# Fitting a helical minibinder to a flavodoxin-like domain

How can a small helical protein grip a surface that mixes exposed aromatic rings, carboxylates and polar loops? Rings offer nonpolar area to cover, but each polar group buried beside them gives up water and needs a partner in return. This is the problem posed by our target, a flavodoxin-like domain-containing protein from Candidatus Paceibacterota.

Target sequence: MTVSIIYATYSNSTTMASEVLKQALEAAGHAVSMSMAYEATPEMLKPADLVVLASPSWDFNDEEGQPHEDFFAFFEKMPKDVFSGKNCALLGLGDKNYNKFCGAVDVLRNQLEEFGSKITSEPLRLDQYYLNEAQCVEEIKSWAGEIVK

Starting binder, 83 residues: MKKKLSKEERKKYAKKIKKALEKAEKESGISPEIADRAYRAFRGEEDLSLLINTEDKEELIEKLDKAFGKGFGEAFYIIYKSQ

All structures and binding outcomes here come from prediction, and none is measured. Each mutant is made from, and compared with, the best design so far, called the reference. Mutations always refer to the binder.

## K4H and S49P

Lys4, in the binder's opening loop, only grazes the target's Asn97 and Asn99. Ser49, in helix 3, hydrogen-bonds to target Asp95 and rests against Gln128. With both replaced, the mutant ranks about the same, and the reference stays.

His4 hydrogen-bonds to the backbone of Asn97 and packs against Asn97 and Tyr98, while Pro49 touches Asp95 without a hydrogen bond. A gain may offset a loss, or neither may matter much.

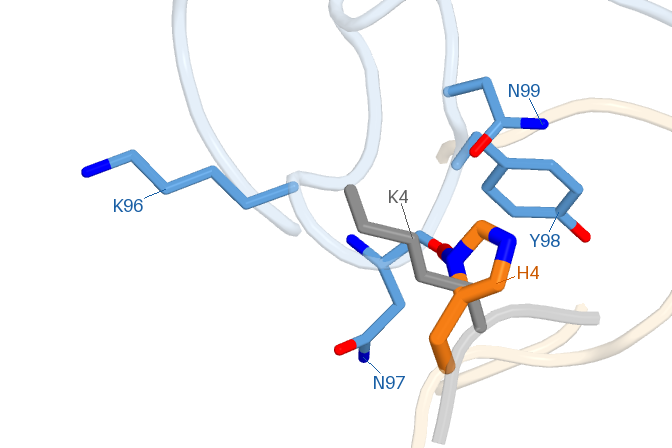
K4H beside target Lys96, Asn97, Tyr98 and Asn99, with the old side chain gray, the new one orange and target residues blue. Throughout, dashed lines are the polar contacts of just the one model drawn; the description keeps to bonds found in a majority of the models.

## K2H

Lys2, in the same binder loop, makes glancing contact with target Asn97. Histidine leaves the modelled interaction essentially unchanged and is not kept. It too only brushes Asn97, so this position probably contributes little.

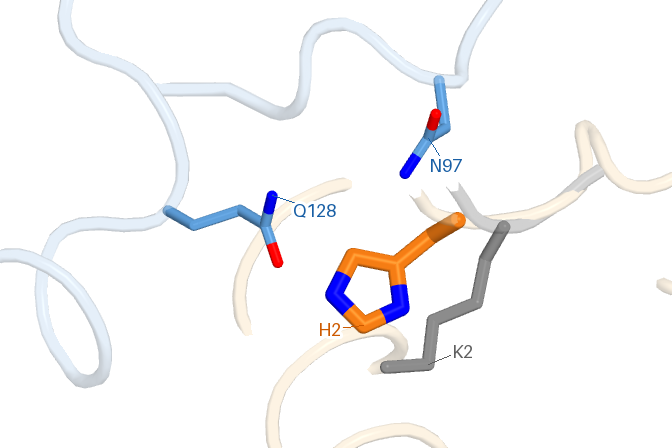
K2H with target Asn97 and Gln128.

## K7E

Lys7, in binder helix 1, hydrogen-bonds to the backbone of target Asp62. The glutamate mutant comes out far behind in the prediction and is discarded.

The model finds no reliable placement for it, leaving no new contacts to read. Glutamate cannot donate to a backbone carbonyl as lysine can, and it would bring negative charge toward an acidic loop, a plausible reason for the drop.

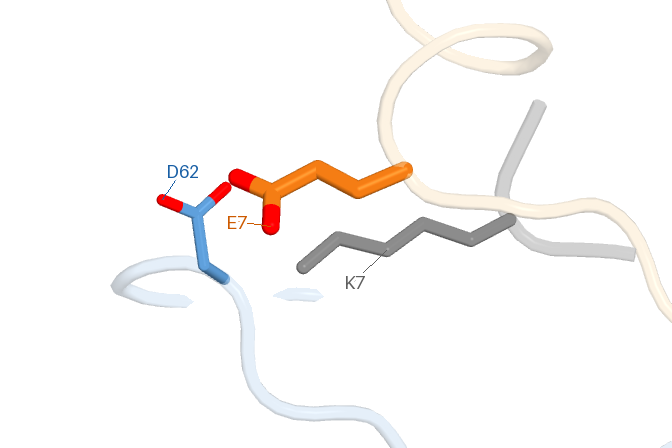
K7E near target Asp62, with the mutant laid onto the reference's pose.

## A41V and L48I

Ala41, in binder helix 2, sits against the target's Tyr10 and Ser11. Leu48, in helix 3, scarcely reaches target Tyr98. The double mutant is much less likely to bind, by the model, and the reference stands.

No dependable complex emerges. Valine may crowd the space that alanine fills, and both new residues branch at the beta carbon, which can strain a helix. We cannot assign the loss to either mutation.

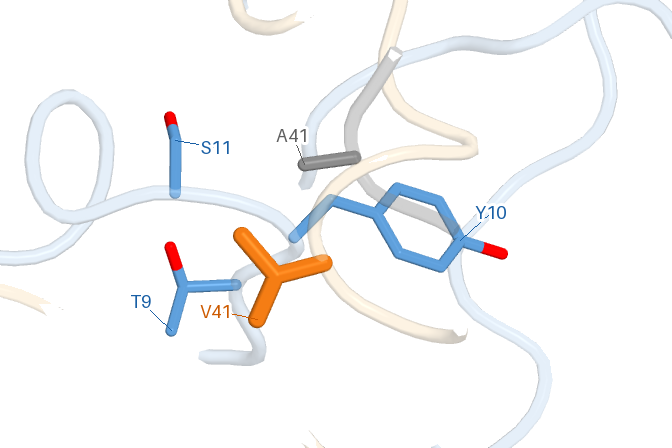
A41V with target Thr9, Tyr10 and Ser11.

## L50E

Leu50, in binder helix 3, packs against target Tyr130. With glutamate here the design ranks far worse, so leucine stays.

The mutant's position on the target is uncertain. Leucine shields an aromatic ring with hydrocarbon, whereas a carboxylate would probably pay to shed water there and gain little back.

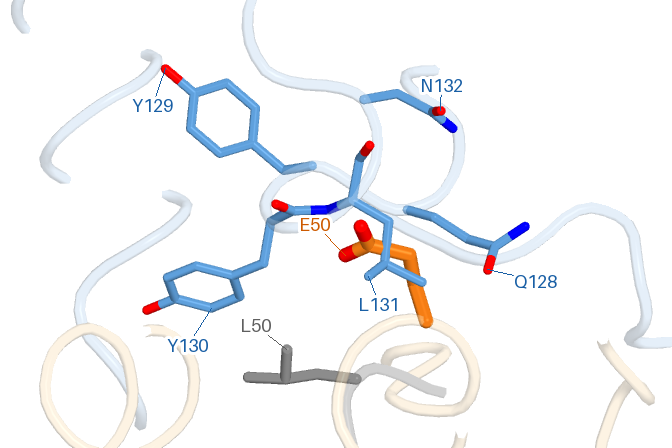
L50E, laid onto the reference's pose, near target Gln128, Tyr129, Tyr130, Leu131 and Asn132.

## R40T

Arg40, in binder helix 2, lies against the target's Tyr10 and Trp58 and forms a salt bridge with Glu69. The threonine mutant comes out level in the prediction and is not adopted.

Thr40 still touches both rings, but the salt bridge is gone. That ion pair appears dispensable, perhaps because water solvates the separated charges well.

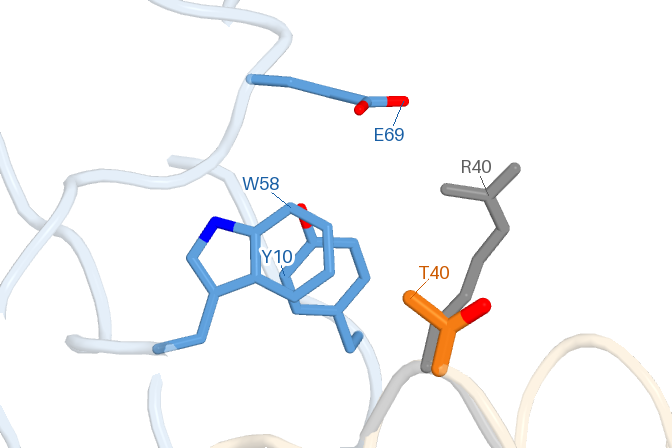
R40T with target Tyr10, Trp58 and Glu69.

## F68W

Phe68, in binder helix 4, packs against target Ser11. Tryptophan ranks about equally, and the reference is unchanged.

The larger ring reaches target Tyr10 as well as Ser11, and the backbone of binder Ala67 gains a hydrogen bond to target Asn12. There seems to be room for a bigger aromatic group, but extra contact need not improve the prediction.

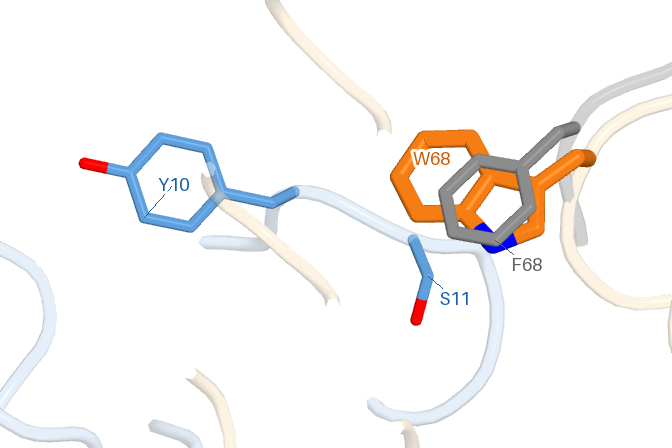
F68W with target Tyr10 and Ser11.

## S49R

Binder Ser49, which hydrogen-bonds to target Asp95 and touches Gln128, now becomes arginine. By the model, binding is about as likely as before, so serine remains.

Arg49 packs against both residues and forms a salt bridge with Asp95, while binder Glu46 gains a hydrogen bond to the backbone of target Tyr129. The cost of desolvating and ordering a long side chain may cancel the benefit.

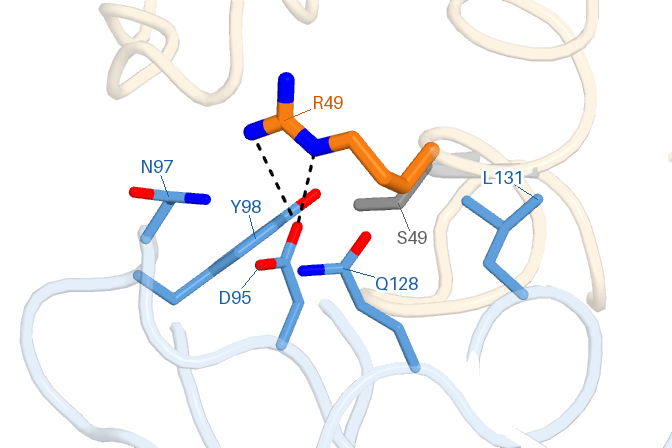
S49R among target Asp95, Asn97, Tyr98, Gln128 and Leu131.

## S49D

Aspartate replaces the same binder serine beside the target's Asp95 and Gln128. The modelled interaction gets weaker, and the mutation is dropped.

Asp49 still touches Gln128 but puts its negative charge close to Asp95. New hydrogen bonds, from the backbone of binder Gly44 to target Tyr98 and from binder Glu45 to the backbone of target Cys102, do not make up the difference. Since arginine is tolerated, as is proline alongside K4H, repulsion is a likelier cause than the loss of serine's hydroxyl.

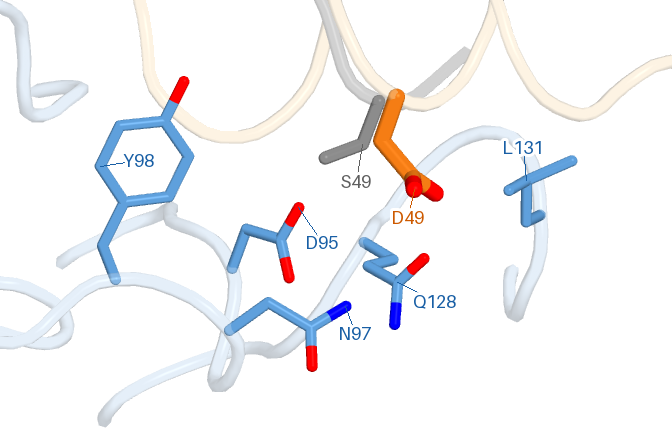
S49D among target Asp95, Asn97, Tyr98, Gln128 and Leu131.

## K63I

Lys63, in binder helix 4, packs against target Tyr130 and hydrogen-bonds to its backbone. Isoleucine makes no clear difference to the ranking and is not carried forward.

Ile63 keeps the packing without the hydrogen bond, and the salt bridge from binder Lys66 to target Glu133 disappears. Meanwhile the binder's Met1, Glu46 and Leu50 gain contacts with the target's Asn97, Tyr129 backbone and Leu131, respectively. These shifts may balance, or covering Tyr130 may be this position's main job.

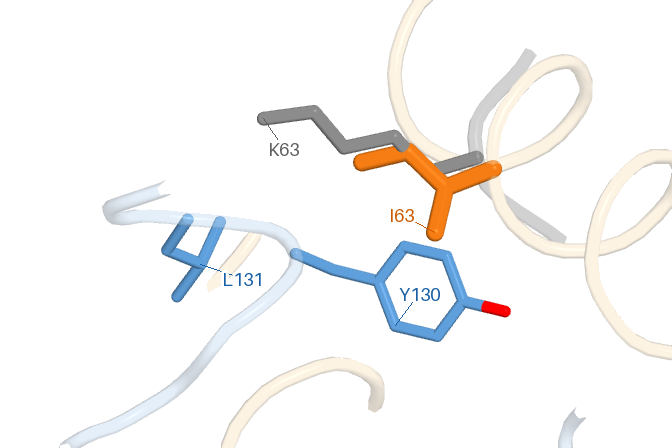
K63I with target Tyr130 and Leu131.

## A41S

Binder Ala41, tucked against the target's Tyr10 and Ser11, gains a hydroxyl. The prediction puts this mutant even with the reference, which is retained.

Ser41 touches those residues only lightly. The backbone hydrogen bond between binder Arg43 and target Asp59 is lost, and one appears from the backbone of binder Gly44 to target Tyr98. A small polar residue seems acceptable here, although that does not settle whether valine caused the earlier loss.

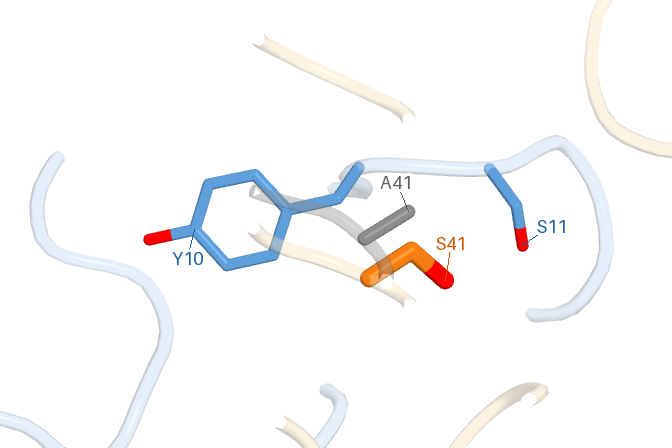
A41S with target Tyr10 and Ser11.

## E45F

Glu45, in the loop between binder helices 2 and 3, lies against the target's Ser57, Gly94, Asp95 and Tyr98. It hydrogen-bonds backbone to backbone with Ser57 and also bonds to the backbone of Asp95, but sits near the like charge of Glu64. The phenylalanine mutant ranks about the same, so glutamate stays.

Phe45 preserves the backbone bond and packs against the target's Ser57, Trp58, Glu64, Gly65 and Tyr98. Aromatic packing and relief of repulsion may compensate for the lost contacts with Gly94 and Asp95.

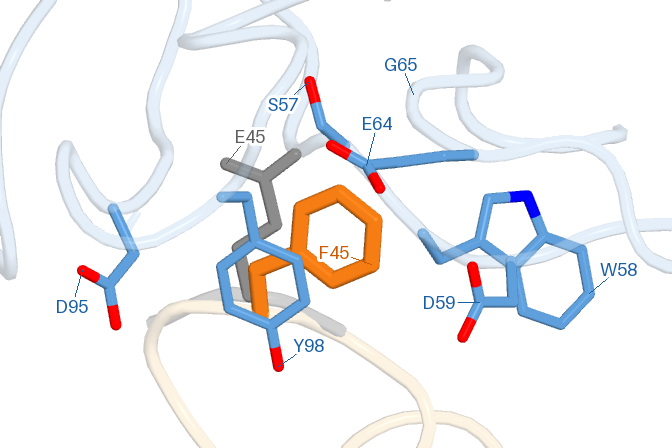
E45F among target Ser57, Trp58, Asp59, Glu64, Gly65, Asp95 and Tyr98.

## R40Y

Tyrosine replaces binder Arg40, which covers the target's Tyr10 and Trp58 and pairs with Glu69. The modelled interaction is about as strong as before, and the reference holds.

Like threonine, Tyr40 touches both rings and lacks the salt bridge. Quite different shapes apparently supply enough packing here.

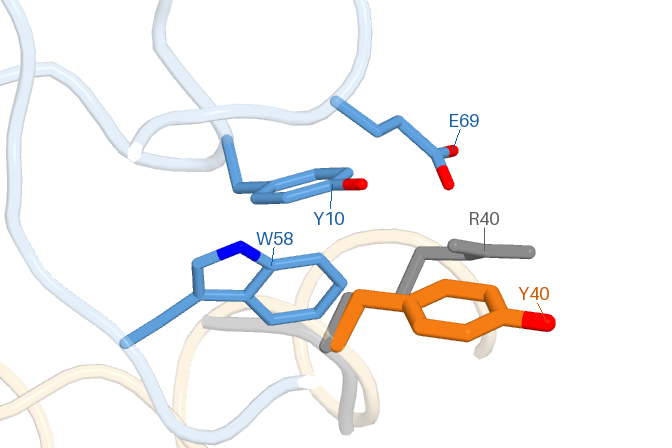
R40Y with target Tyr10, Trp58 and Glu69.

## R40K

Lysine takes the place of binder Arg40, against the target's Tyr10, Trp58 and Glu69. This mutant comes out ahead in the prediction and becomes the reference.

Lys40 keeps the ring packing and the salt bridge. Farther away, binder Leu50 now packs against target Leu131, and binder Lys66 against target Tyr130. The local contacts do not explain the gain, and charge alone cannot, since arginine is also positive. A slimmer cation may let the binder settle more closely.

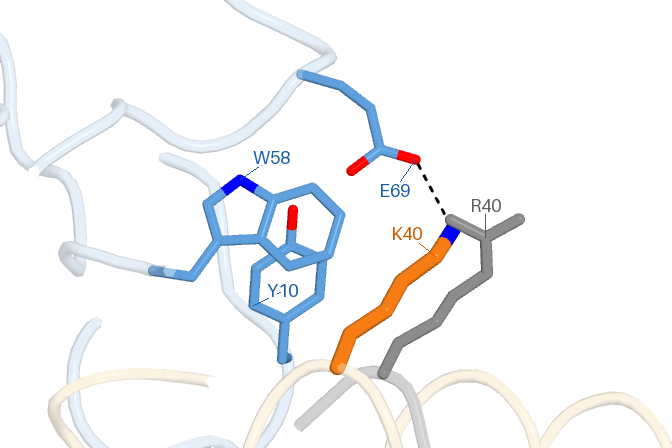
R40K with target Tyr10, Trp58 and Glu69.

## R43K and D47M

Arg43, in binder helix 2, shares a backbone-to-backbone hydrogen bond with target Asp59. Asp47, in helix 3, hydrogen-bonds to target Ser11. With both mutations added to R40K, the design is more likely to bind, by the model, and is the new reference.

Lys43 keeps the backbone bond, and Met47 packs against the target's Ser11 and Tyr130. Binder Ala41 gains packing on Ser11, the backbone of binder Lys66 bonds to target Asn12, and binder Lys7 stops packing on target Asp62. Replacing a carboxylate with a flexible nonpolar chain near Tyr130 could explain the gain, but neither mutation is tested alone.

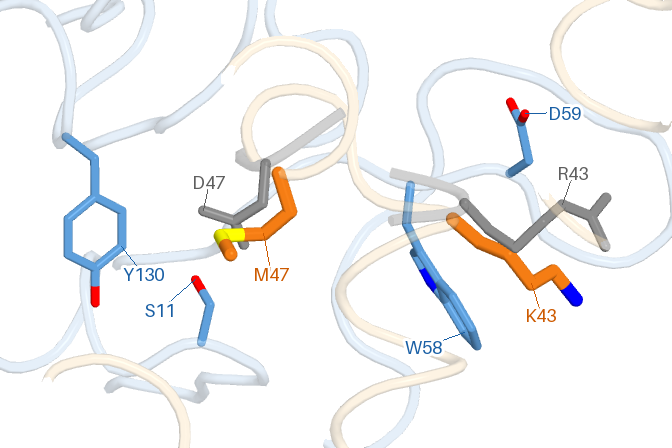
R43K and D47M with target Ser11, Trp58, Asp59 and Tyr130.

## E46D

In the current reference, Glu46 of binder helix 3 hydrogen-bonds to the target's Ser11 and Ser13 and to the backbone of Tyr129. Shortened to aspartate, it ranks better, and the mutation is carried forward.

Asp46 retains only the bond to Ser13, and binder Lys66 no longer packs on target Tyr130. These losses do not account for an improvement. Possibly the shorter side chain reaches Ser13 with less strain or less loss of flexibility.

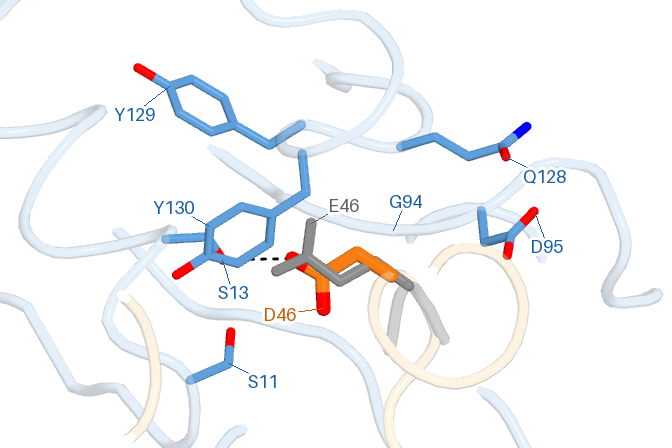
E46D among target Ser11, Ser13, Gly94, Asp95, Gln128, Tyr129 and Tyr130.

## N53Q and F68R

Asn53, in binder helix 3, has no consistent contact with the target, while binder Phe68 rests on target Ser11. This pair of mutations makes the modelled interaction far weaker and is rejected.

The model cannot place the mutant with confidence. Given that tryptophan is tolerated at 68, exchanging a ring for a charge may disrupt packing at the interface or within the binder. A contribution from N53Q cannot be excluded.

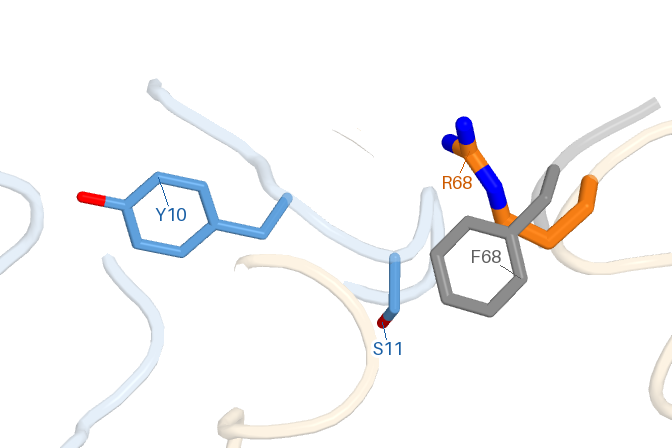
F68R with target Tyr10 and Ser11.

## What this target wants from a binder

The best design carries R40K, R43K, E46D and D47M. It ranks far better than the starting binder, and its interface is predicted with confidence.

Final sequence: MKKKLSKEERKKYAKKIKKALEKAEKESGISPEIADRAYKAFKGEDMLSLLINTEDKEELIEKLDKAFGKGFGEAFYIIYKSQ

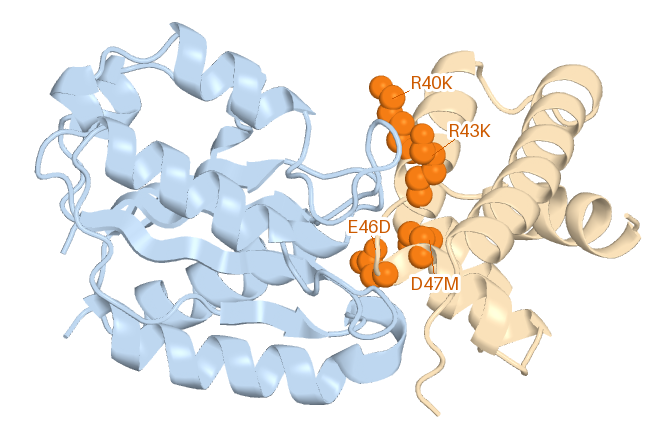
The final complex, with the target pale blue, the binder pale orange and side chains that differ from the start as orange spheres.

The predictions favor nonpolar cover for the target's Tyr130, supplied by the binder's Leu50, Met47, Ala67 and Lys63, for which isoleucine can substitute. Around target Tyr10, Ser11 and Trp58, they favor lysine at binder position 40, a small residue at 41 and an aromatic ring at 68. A short carboxylate at 46 suits target Ser13. Backbone hydrogen bonds from binder residues 43 and 45 to target Asp59 and Ser57 accompany this packing, with some freedom in the side chains.

Toward the target's acidic loop, the predictions favor keeping binder Lys7. Binder Arg10 pairs with target Asp59 and Glu64 in both the starting and final designs, though its importance is untested. Beside target Asp95, binder position 49 accepts a neutral or positive residue.

The clearest things to avoid, by the model, are acidic side chains at binder positions 7, 49 and 50. The pairs A41V with L48I and N53Q with F68R also fare badly, with the blame unresolved. Throughout, a side chain's fit and charge appear to matter more to the prediction than simply adding contacts.